The target is a cyclic nucleotide-binding domain-containing protein from Gammaproteobacteria.

Target sequence: MLTDEQLKKYGFFKPLTDERAAAIVALAKTINLPADTEVLREGQQADNLYLVLEGRLSLAMYVPGRAPEKSIVSTISRGELLGWSALLPGRMWQATARTLKPPRLLAIDGTKLRELCDRDHEIGYAVMKHVLTVVGQRLAESRLQLLDMFAHPDG

Starting binder: MSRFSRREEEEELEEMWRLLEQFDRLMSSGSFLSPRGQRILERDFERAERLFERHERRRRRAQ

The predicted pose of the binder on its target:
């Protein structure tokens, strides 16, 4: 089990009091996975938000209207989130995530986290600030990756 | 005053949920590559920053 001090090393938990961080952890499980394992599959119902505690994953997104070989690929490392679609009712995964370096993940129930955010607004603001920043950064990176592909197909 | 603050926070969080859903939809559709999608993304980030700043100002005044 992660200690309060260990949790504060992750940006997701850093703005929270120990009590509030514990409330989120109570909705979560720690999962250890081997390399080359699918964690998320595109098109399946989004259920958990994941925080990478250790390890590394690839995230591949198929962009509608583009050839499948032109998928956007990102690396997700320690401290980063994946799976924010789990916070949105009725959404499916938009990407497939596969482990590269055997990860340790904190899997947080998305529905329960959404409900907690709405009950405790300090949790809500902290979580949403982090999530929206990460999503925006990921969208900007993905856009740049696609533009680079058209300008320099292998670079 | 604190009753108004809680209602305002509820509205701001609901706006943040709508922004997250819009980001998710931009990603799934590929629309973020279009000029319109880029404008929406820029406006959404500016709006999110304003919401967070407003929340911080309210917290400072309440102390």
């Amino acid at each position: 089990m992660l200690t309060d001090e260990q949790l504060k090393k992750y940006g997701f938990f850093k703005p929270l009091t120990d009590e509030r961080a514990a409330a989120i952890v109570a909705l979560a499980k720690t999962i250890n996975l081997p390399a080359d394992t699918e964690v998320l599959r595109e098109g399946q119902q989004a259920d958990n938000l994941y925080l990478v505690l250790e390890g590394r994953l690839s995230l591949a997104m198929y962009v509608p209207g583009r050839a499948p070989e032109k998928s956007i690929v990102s690396t997700i490392s320690r401290g980063e989130l994946l799976g924010w679609s789990a916070l949105l009712p009725g959404r499916m995964w938009q990407a497939t995530a596969r482990t590269l370096k055997p990860p340790r993940l904190l899997a947080i129930d998305g529905t329960k986290l959404r409900e907690l955010c709405d009950r405790d607004h300090e949790i809500g603001y902290a979580v949403m600030k982090h999530v929206l920043t990460v999503v925006g950064q990921r969208l900007a990176e993905s856009r740049l990756q696609l533009l680079d592909m058209f300008a320099h197909p292998d670079g | 005053m604190s009753r108004f603050s809680r209602r305002e926070e509820e509205e701001e969080l609901e706006e943040m949920w709508r922004l997250l859903e819009q980001f998710d939809r931009l990603m799934s559709s590929g629309s973020f590559l279009s000029p319109r999608g880029q404008r929406i993304l820029e406006r959404d980030f500016e709006r999110a920053e304003r919401l967070f700043e407003r929340h911080e100002r309210r917290r400072r005044r309440a102390q």

Every structure and outcome here is a computed prediction, not a measurement.

## Trial 1

With phenylalanine 23 to leucine and glutamine 38 to leucine, predicted binding is better than for the starting design. Binder Leu23 keeps target Val135 but gives up Leu132 and Leu139, while binder position 38 still rests against target Arg143. These contacts do not explain the gain. Both replacements carry forward into the incumbent, the best design so far.

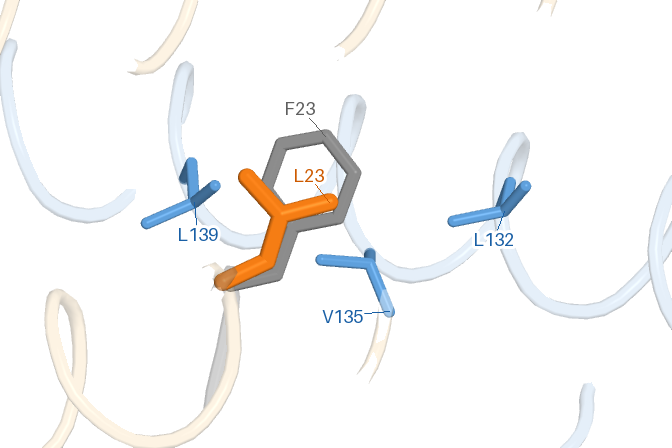
Phenylalanine 23 to leucine, with the old side chain gray, the new one orange, and target Leu132, Val135 and Leu139 blue. The close-ups each come from a single predicted structure, whose polar contacts are dashed; the description keeps to bonds found in a majority of the models.

## Trial 2

Carrying glutamate 9 to isoleucine and methionine 27 to isoleucine, the binder is expected to attach less firmly than the incumbent. In its first helix, Ile9 cannot keep glutamate's hydrogen bond to target His121, and position 27 trades target Arg138 for Met61. The missing bond is a plausible cost.

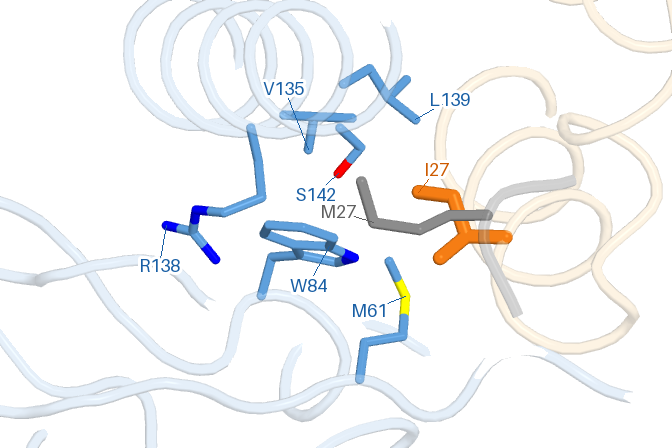
Methionine 27 to isoleucine, beside target Met61, Trp84, Arg138 and Leu139.

## Trial 3

The variant with arginine 6 to leucine, glutamate 9 to tryptophan and arginine 59 to asparagine shows reduced predicted binding. Binder positions 6 and 9 lose hydrogen bonds to the target's Arg119 backbone and His121, respectively, and position 59 loses its salt bridge to target Glu122. Added hydrophobic bulk apparently fails to make up for these polar links.

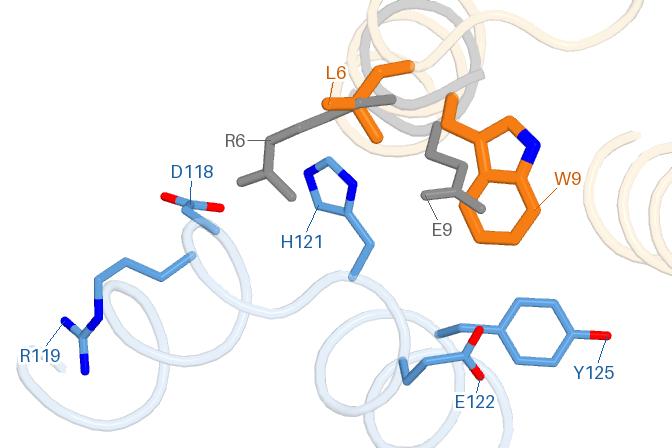
Glutamate 9 to tryptophan and arginine 6 to leucine, near target Arg119 and His121.

## Trial 4

The short version for glutamate 10 to asparagine, aspartate 24 to glutamine and leucine 38 to aspartate: worse predicted binding. Binder Asp24 hydrogen-bonds to target Trp84, Ser85 and Gln94 and pairs with Arg91, links that neutral glutamine forfeits. That probably outweighs binder Asn10's new hydrogen bond to target His121 and binder Asp38's salt bridge to target Arg143.

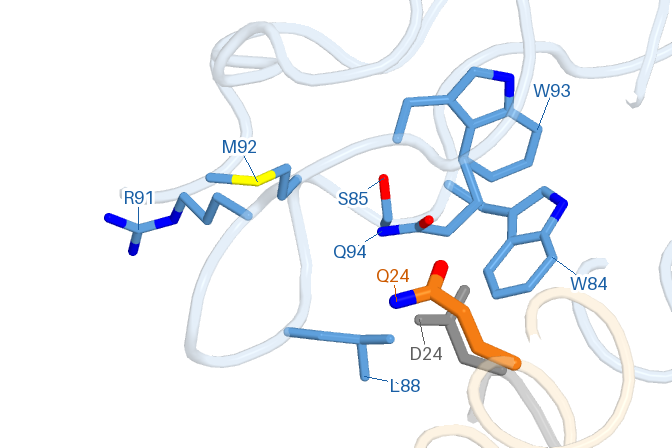
Aspartate 24 to glutamine, among target Trp84, Ser85, Arg91 and Gln94.

## Trial 5

Against the incumbent, phenylalanine 32 to leucine, leucine 41 to aspartate and alanine 48 to serine give worse computed binding. In the binder's loop, the smaller Leu32 no longer reaches target Met61, Leu139 or Ser142. Binder Asp41 pairs with target Arg143 but puts a charge against hydrophobic Leu139, which may also hurt.

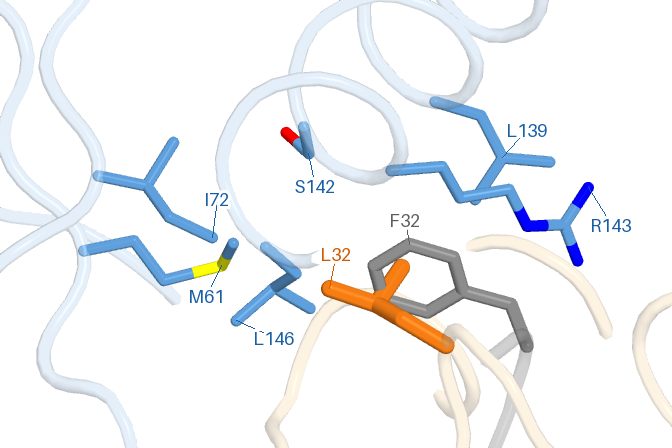
Phenylalanine 32 to leucine, near target Met61, Leu139 and Leu146.

## Trial 6

With glutamate 9 to isoleucine, leucine 20 to arginine and alanine 48 to aspartate, the binder is predicted to attach far less firmly. It cannot be placed reliably, so its new contacts are unknown. Binder Leu20 lies against target Leu88, Met128 and Val131 in the incumbent, and burying a charge there is probably costly.

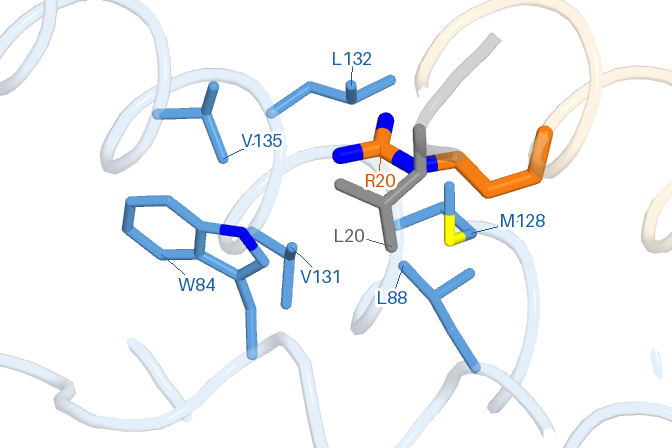
Leucine 20 to arginine, overlaid on the incumbent's pose near target Leu88, Met128 and Val131.

## Trial 7

The variant with arginine 6 to glutamate, glutamate 8 to aspartate and glutamate 12 to aspartate shows improved predicted binding. Binder position 6 drops its hydrogen bond to the target's Arg119 backbone, position 8 stays off the interface, and position 12 keeps its hydrogen bond to target Tyr125. The contacts leave the improvement unexplained. All three replacements join the incumbent.

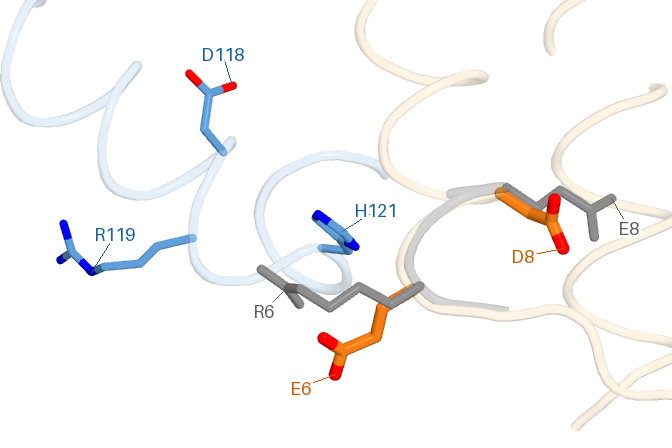
Arginine 6 to glutamate and glutamate 8 to aspartate, with target Asp118, Arg119 and His121.

## Trial 8

In short, tryptophan 17 to glutamate with phenylalanine 52 to asparagine means far worse predicted binding. Binder Trp17 covers target Leu87, Arg114, Cys117 and Met128, whereas glutamate abandons them and sits near the like-charged Asp118. Binder Asn52 keeps target Lys129 but loses Tyr125, Met128 and Leu132. Either missing ring could account for the drop.

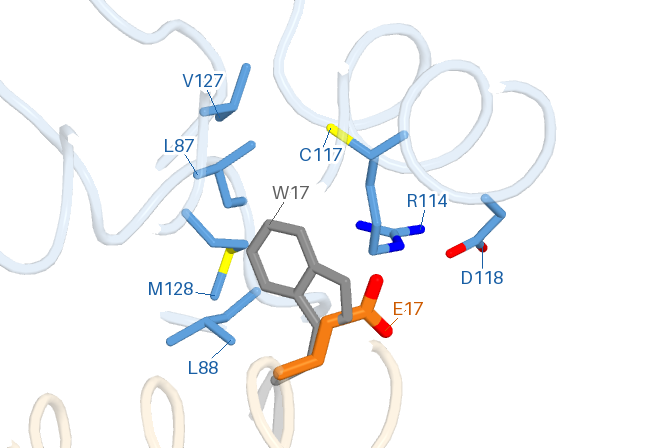
Tryptophan 17 to glutamate, among target Leu87, Arg114, Asp118 and Met128.

## Trial 9

Leucine 13 to valine, glutamate 56 to threonine and arginine 59 to lysine give worse modelled binding than the incumbent. The shorter binder Val13 loses target Gly124 and Tyr125 while gaining Met128. Binder Thr56 exchanges a salt bridge to target Lys129 for a hydrogen bond to Tyr125. These seem likelier costs than binder Lys59, which still pairs with target Glu122.

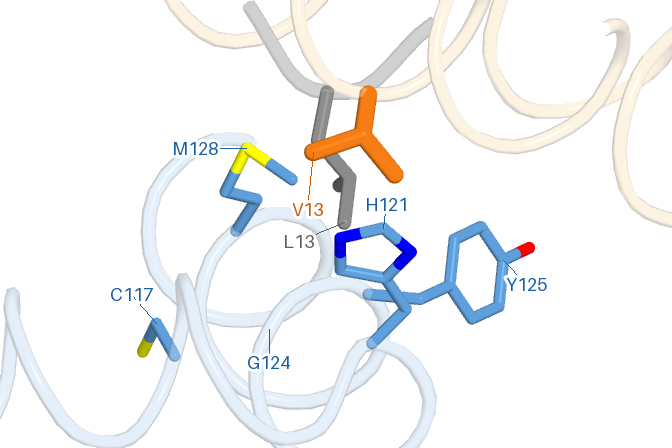
Leucine 13 to valine, beside target His121, Gly124, Tyr125 and Met128.

## Trial 10

Carrying leucine 13 to histidine and serine 34 to threonine, the binder is expected to hold less firmly. Its His13 hydrogen-bonds to the target's Cys117 backbone but leaves Gly124 and Tyr125, while binder position 34 loses only a glancing contact with target Phe150. The new bond may not repay the cost of burying a polar ring.

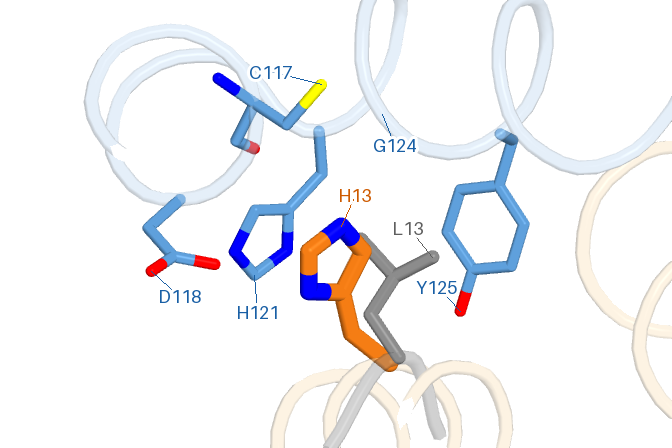
Leucine 13 to histidine, near target Cys117, Gly124 and Tyr125.

## Trial 11

The variant with glutamate 14 to tyrosine and leucine 20 to glutamine shows sharply reduced predicted binding. Binder position 14 stays clear of the target, so suspicion falls on Gln20, which trades target Leu88 for Met128 and remains against Val131. As with arginine earlier, a polar group seems ill suited to this hydrophobic patch.

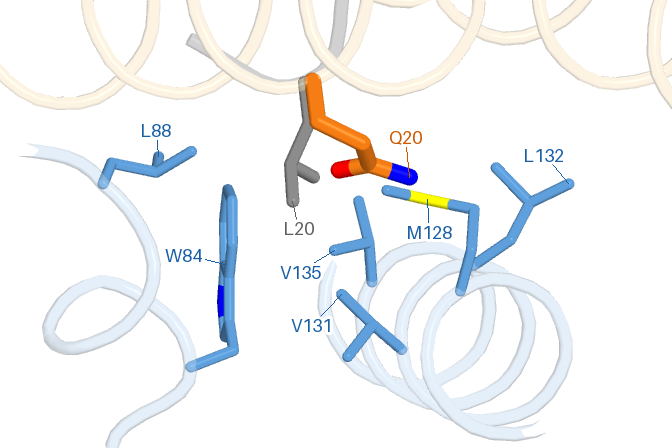
Leucine 20 to glutamine, among target Leu88, Met128 and Val131.

## Trial 12

The short version for leucine 13 to histidine and arginine 25 to glutamate: worse expected binding. Binder Glu25 removes a positive charge near target Arg91, and binder His13 hydrogen-bonds to target Asp118, both seemingly helpful. However, binder Ser28 loses its hydrogen bond to target Arg91, and histidine may again substitute poorly for leucine's nonpolar surface.

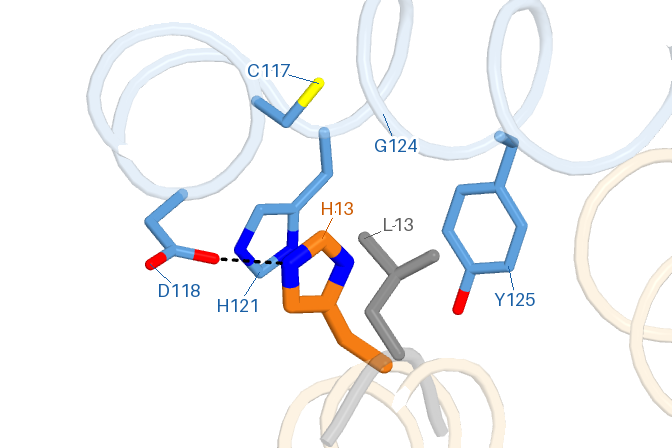
Leucine 13 to histidine, beside target Asp118, His121 and Tyr125.

## Trial 13

Compared with the incumbent, glutamate 21 to isoleucine, aspartate 24 to glutamate and phenylalanine 45 to tyrosine give worse predicted binding. Binder positions 21 and 45 keep their partners. Binder Glu24 retains its bonds to target Ser85 and Arg91 but loses those to Trp84 and Gln94, suggesting that length matters here as well as charge.

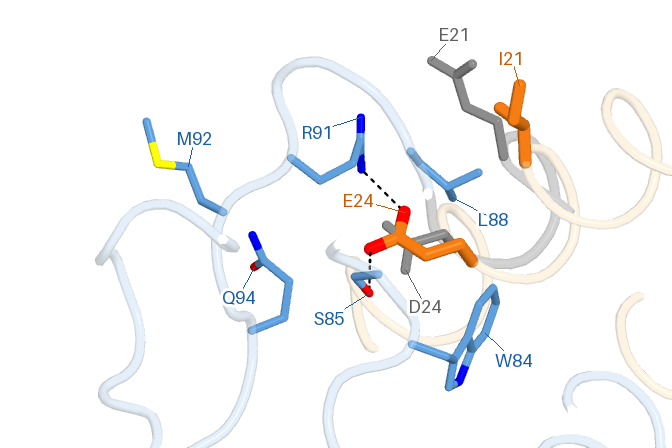
Aspartate 24 to glutamate and glutamate 21 to isoleucine, near target Trp84, Leu88, Arg91 and Gln94.

## Trial 14

With arginine 3 to proline and leucine 13 to histidine, the binder is predicted to attach less firmly. Its position 3 makes no lasting contact either way, while His13 bonds to the target's Cys117 backbone and loses Gly124. Histidine's repeated setbacks alongside different replacements implicate it, although it is never tested alone.

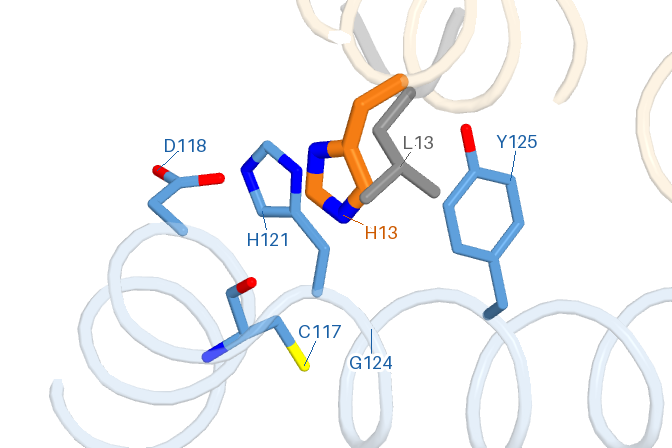
Leucine 13 to histidine, with target Cys117, His121 and Gly124.

## Trial 15

The variant with phenylalanine 52 to valine, glutamate 56 to tyrosine and glutamine 63 to arginine shows reduced computed binding. In the binder's second helix, Val52 loses target Tyr125, Met128 and Leu132. Binder Tyr56 reaches target Tyr125 and the Ala126 backbone but sacrifices the Lys129 salt bridge. The added ring apparently does not offset these losses.

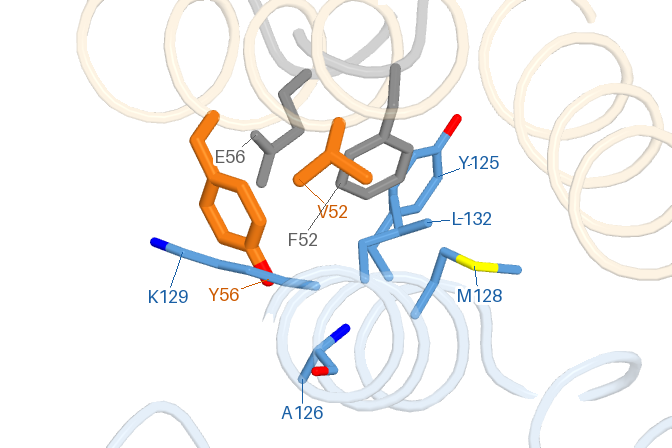
Phenylalanine 52 to valine and glutamate 56 to tyrosine, beside target Tyr125, Lys129 and Leu132.

## Trial 16

For leucine 13 to phenylalanine, leucine 33 to tyrosine and phenylalanine 45 to proline, the prediction is far worse binding. Binder Phe13 keeps leucine's partners, and binder Tyr33 adds target Pro64 and Leu146. Proline is the likeliest cause: it surrenders the ring's packing against target Leu132, Val135, Gly136 and Leu139, and tends to disrupt helices.

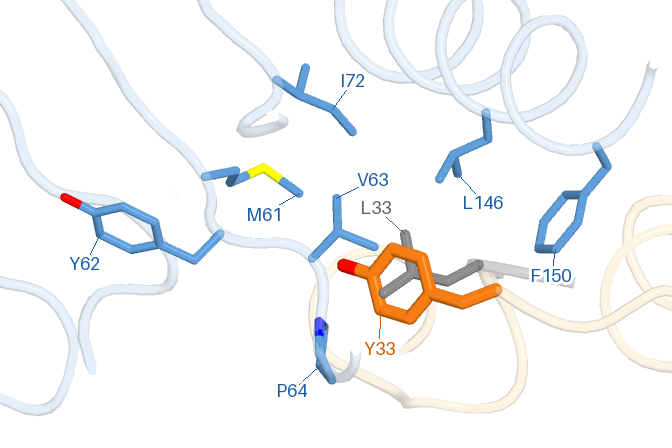
Leucine 33 to tyrosine, near target Val63, Pro64 and Leu146.

## Trial 17

Set against the incumbent, serine 34 to threonine with arginine 39 to alanine gives worse modelled binding. Before and after, binder position 34 only grazes target Phe150 and position 39 has no stable partner. Binder Asp12 loses its hydrogen bond to target Tyr125, as in many other variants, but the local contacts offer no explanation.

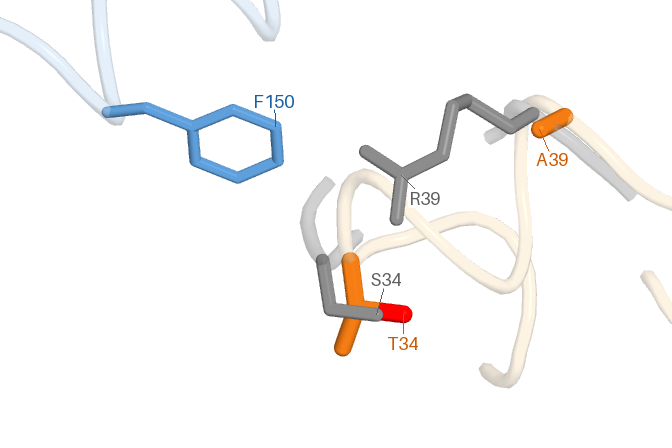
Serine 34 to threonine and arginine 39 to alanine, with target Phe150.

## Trial 18

Carrying methionine 16 to valine, leucine 33 to isoleucine and proline 35 to phenylalanine, the binder is expected to attach far less firmly. Its position 16 keeps target Met128, position 33 moves from target Val63 to Leu146, and position 35 loses target Phe150. Proline may help shape the start of the second helix, though the contacts hardly explain so large a drop.

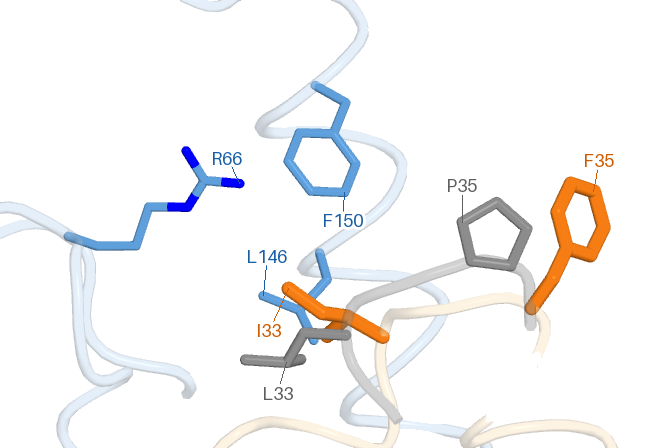
Leucine 33 to isoleucine and proline 35 to phenylalanine, with the old binder overlaid on the new pose near target Arg66, Leu146 and Phe150.

## Trial 19

The variant with glutamate 6 to arginine, glutamate 9 to valine and serine 31 to aspartate shows greatly reduced predicted binding. Binder Val9 loses the hydrogen bond to target His121. Binder Arg6, which undoes part of trial 7, only brushes that histidine, and binder Asp31 stays off the interface. The lost bond may contribute, but the size of the effect is unexplained.

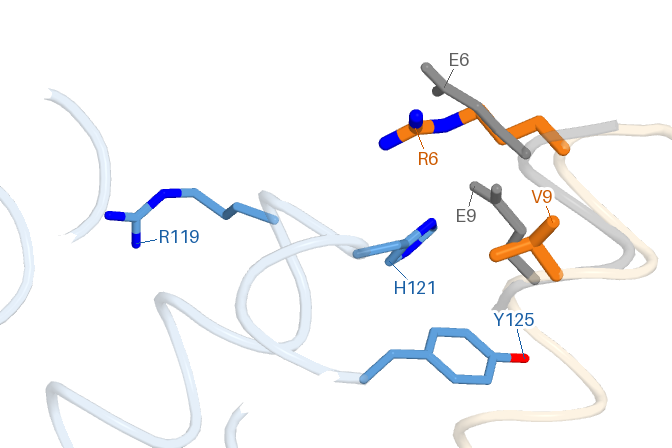
Glutamate 9 to valine and glutamate 6 to arginine, near target Arg119, His121 and Tyr125.

## The resulting design

The best design combines the replacements of trials 1 and 7, and is predicted to bind far better than the start, with a confidently modelled interface.

Final binder: MSRFSERDEEEDLEEMWRLLEQLDRLMSSGSFLSPRGLRILERDFERAERLFERHERRRRRAQ

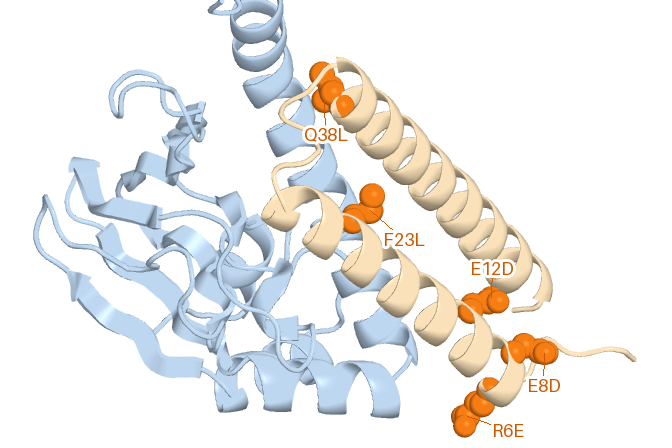
The whole complex, with the target pale blue, the binder pale orange and side chains that differ from the start as orange spheres.

## What this target wants

Because replacements come in groups, preferences at single positions are inferences. The predictions favor a hydrophobic binder face, with leucines at 13 and 20 and aromatic rings at 17, 45 and 52, covering target Leu87, Leu88 and the helix from His121 to Leu139. Binder Phe32, Leu33 and Pro35 extend that surface to target Met61, Val63, Leu146 and Phe150.

Around this face, they favor a short, acidic aspartate at binder position 24 for target Trp84, Ser85, Arg91 and Gln94. They also favor acidic side chains at binder positions 9, 12 and 56 for target His121, Tyr125 and Lys129, respectively, and a positive charge at 59 for target Glu122. Binder Leu23 with Leu38, and Glu6 with Asp8 and Asp12, are favored as sets.

The predictions argue against polar side chains at binder positions 13 and 20, shrinking the rings at 17, 32, 45 and 52, proline in mid-helix, and giving up established packing for a new hydrogen bond or salt bridge.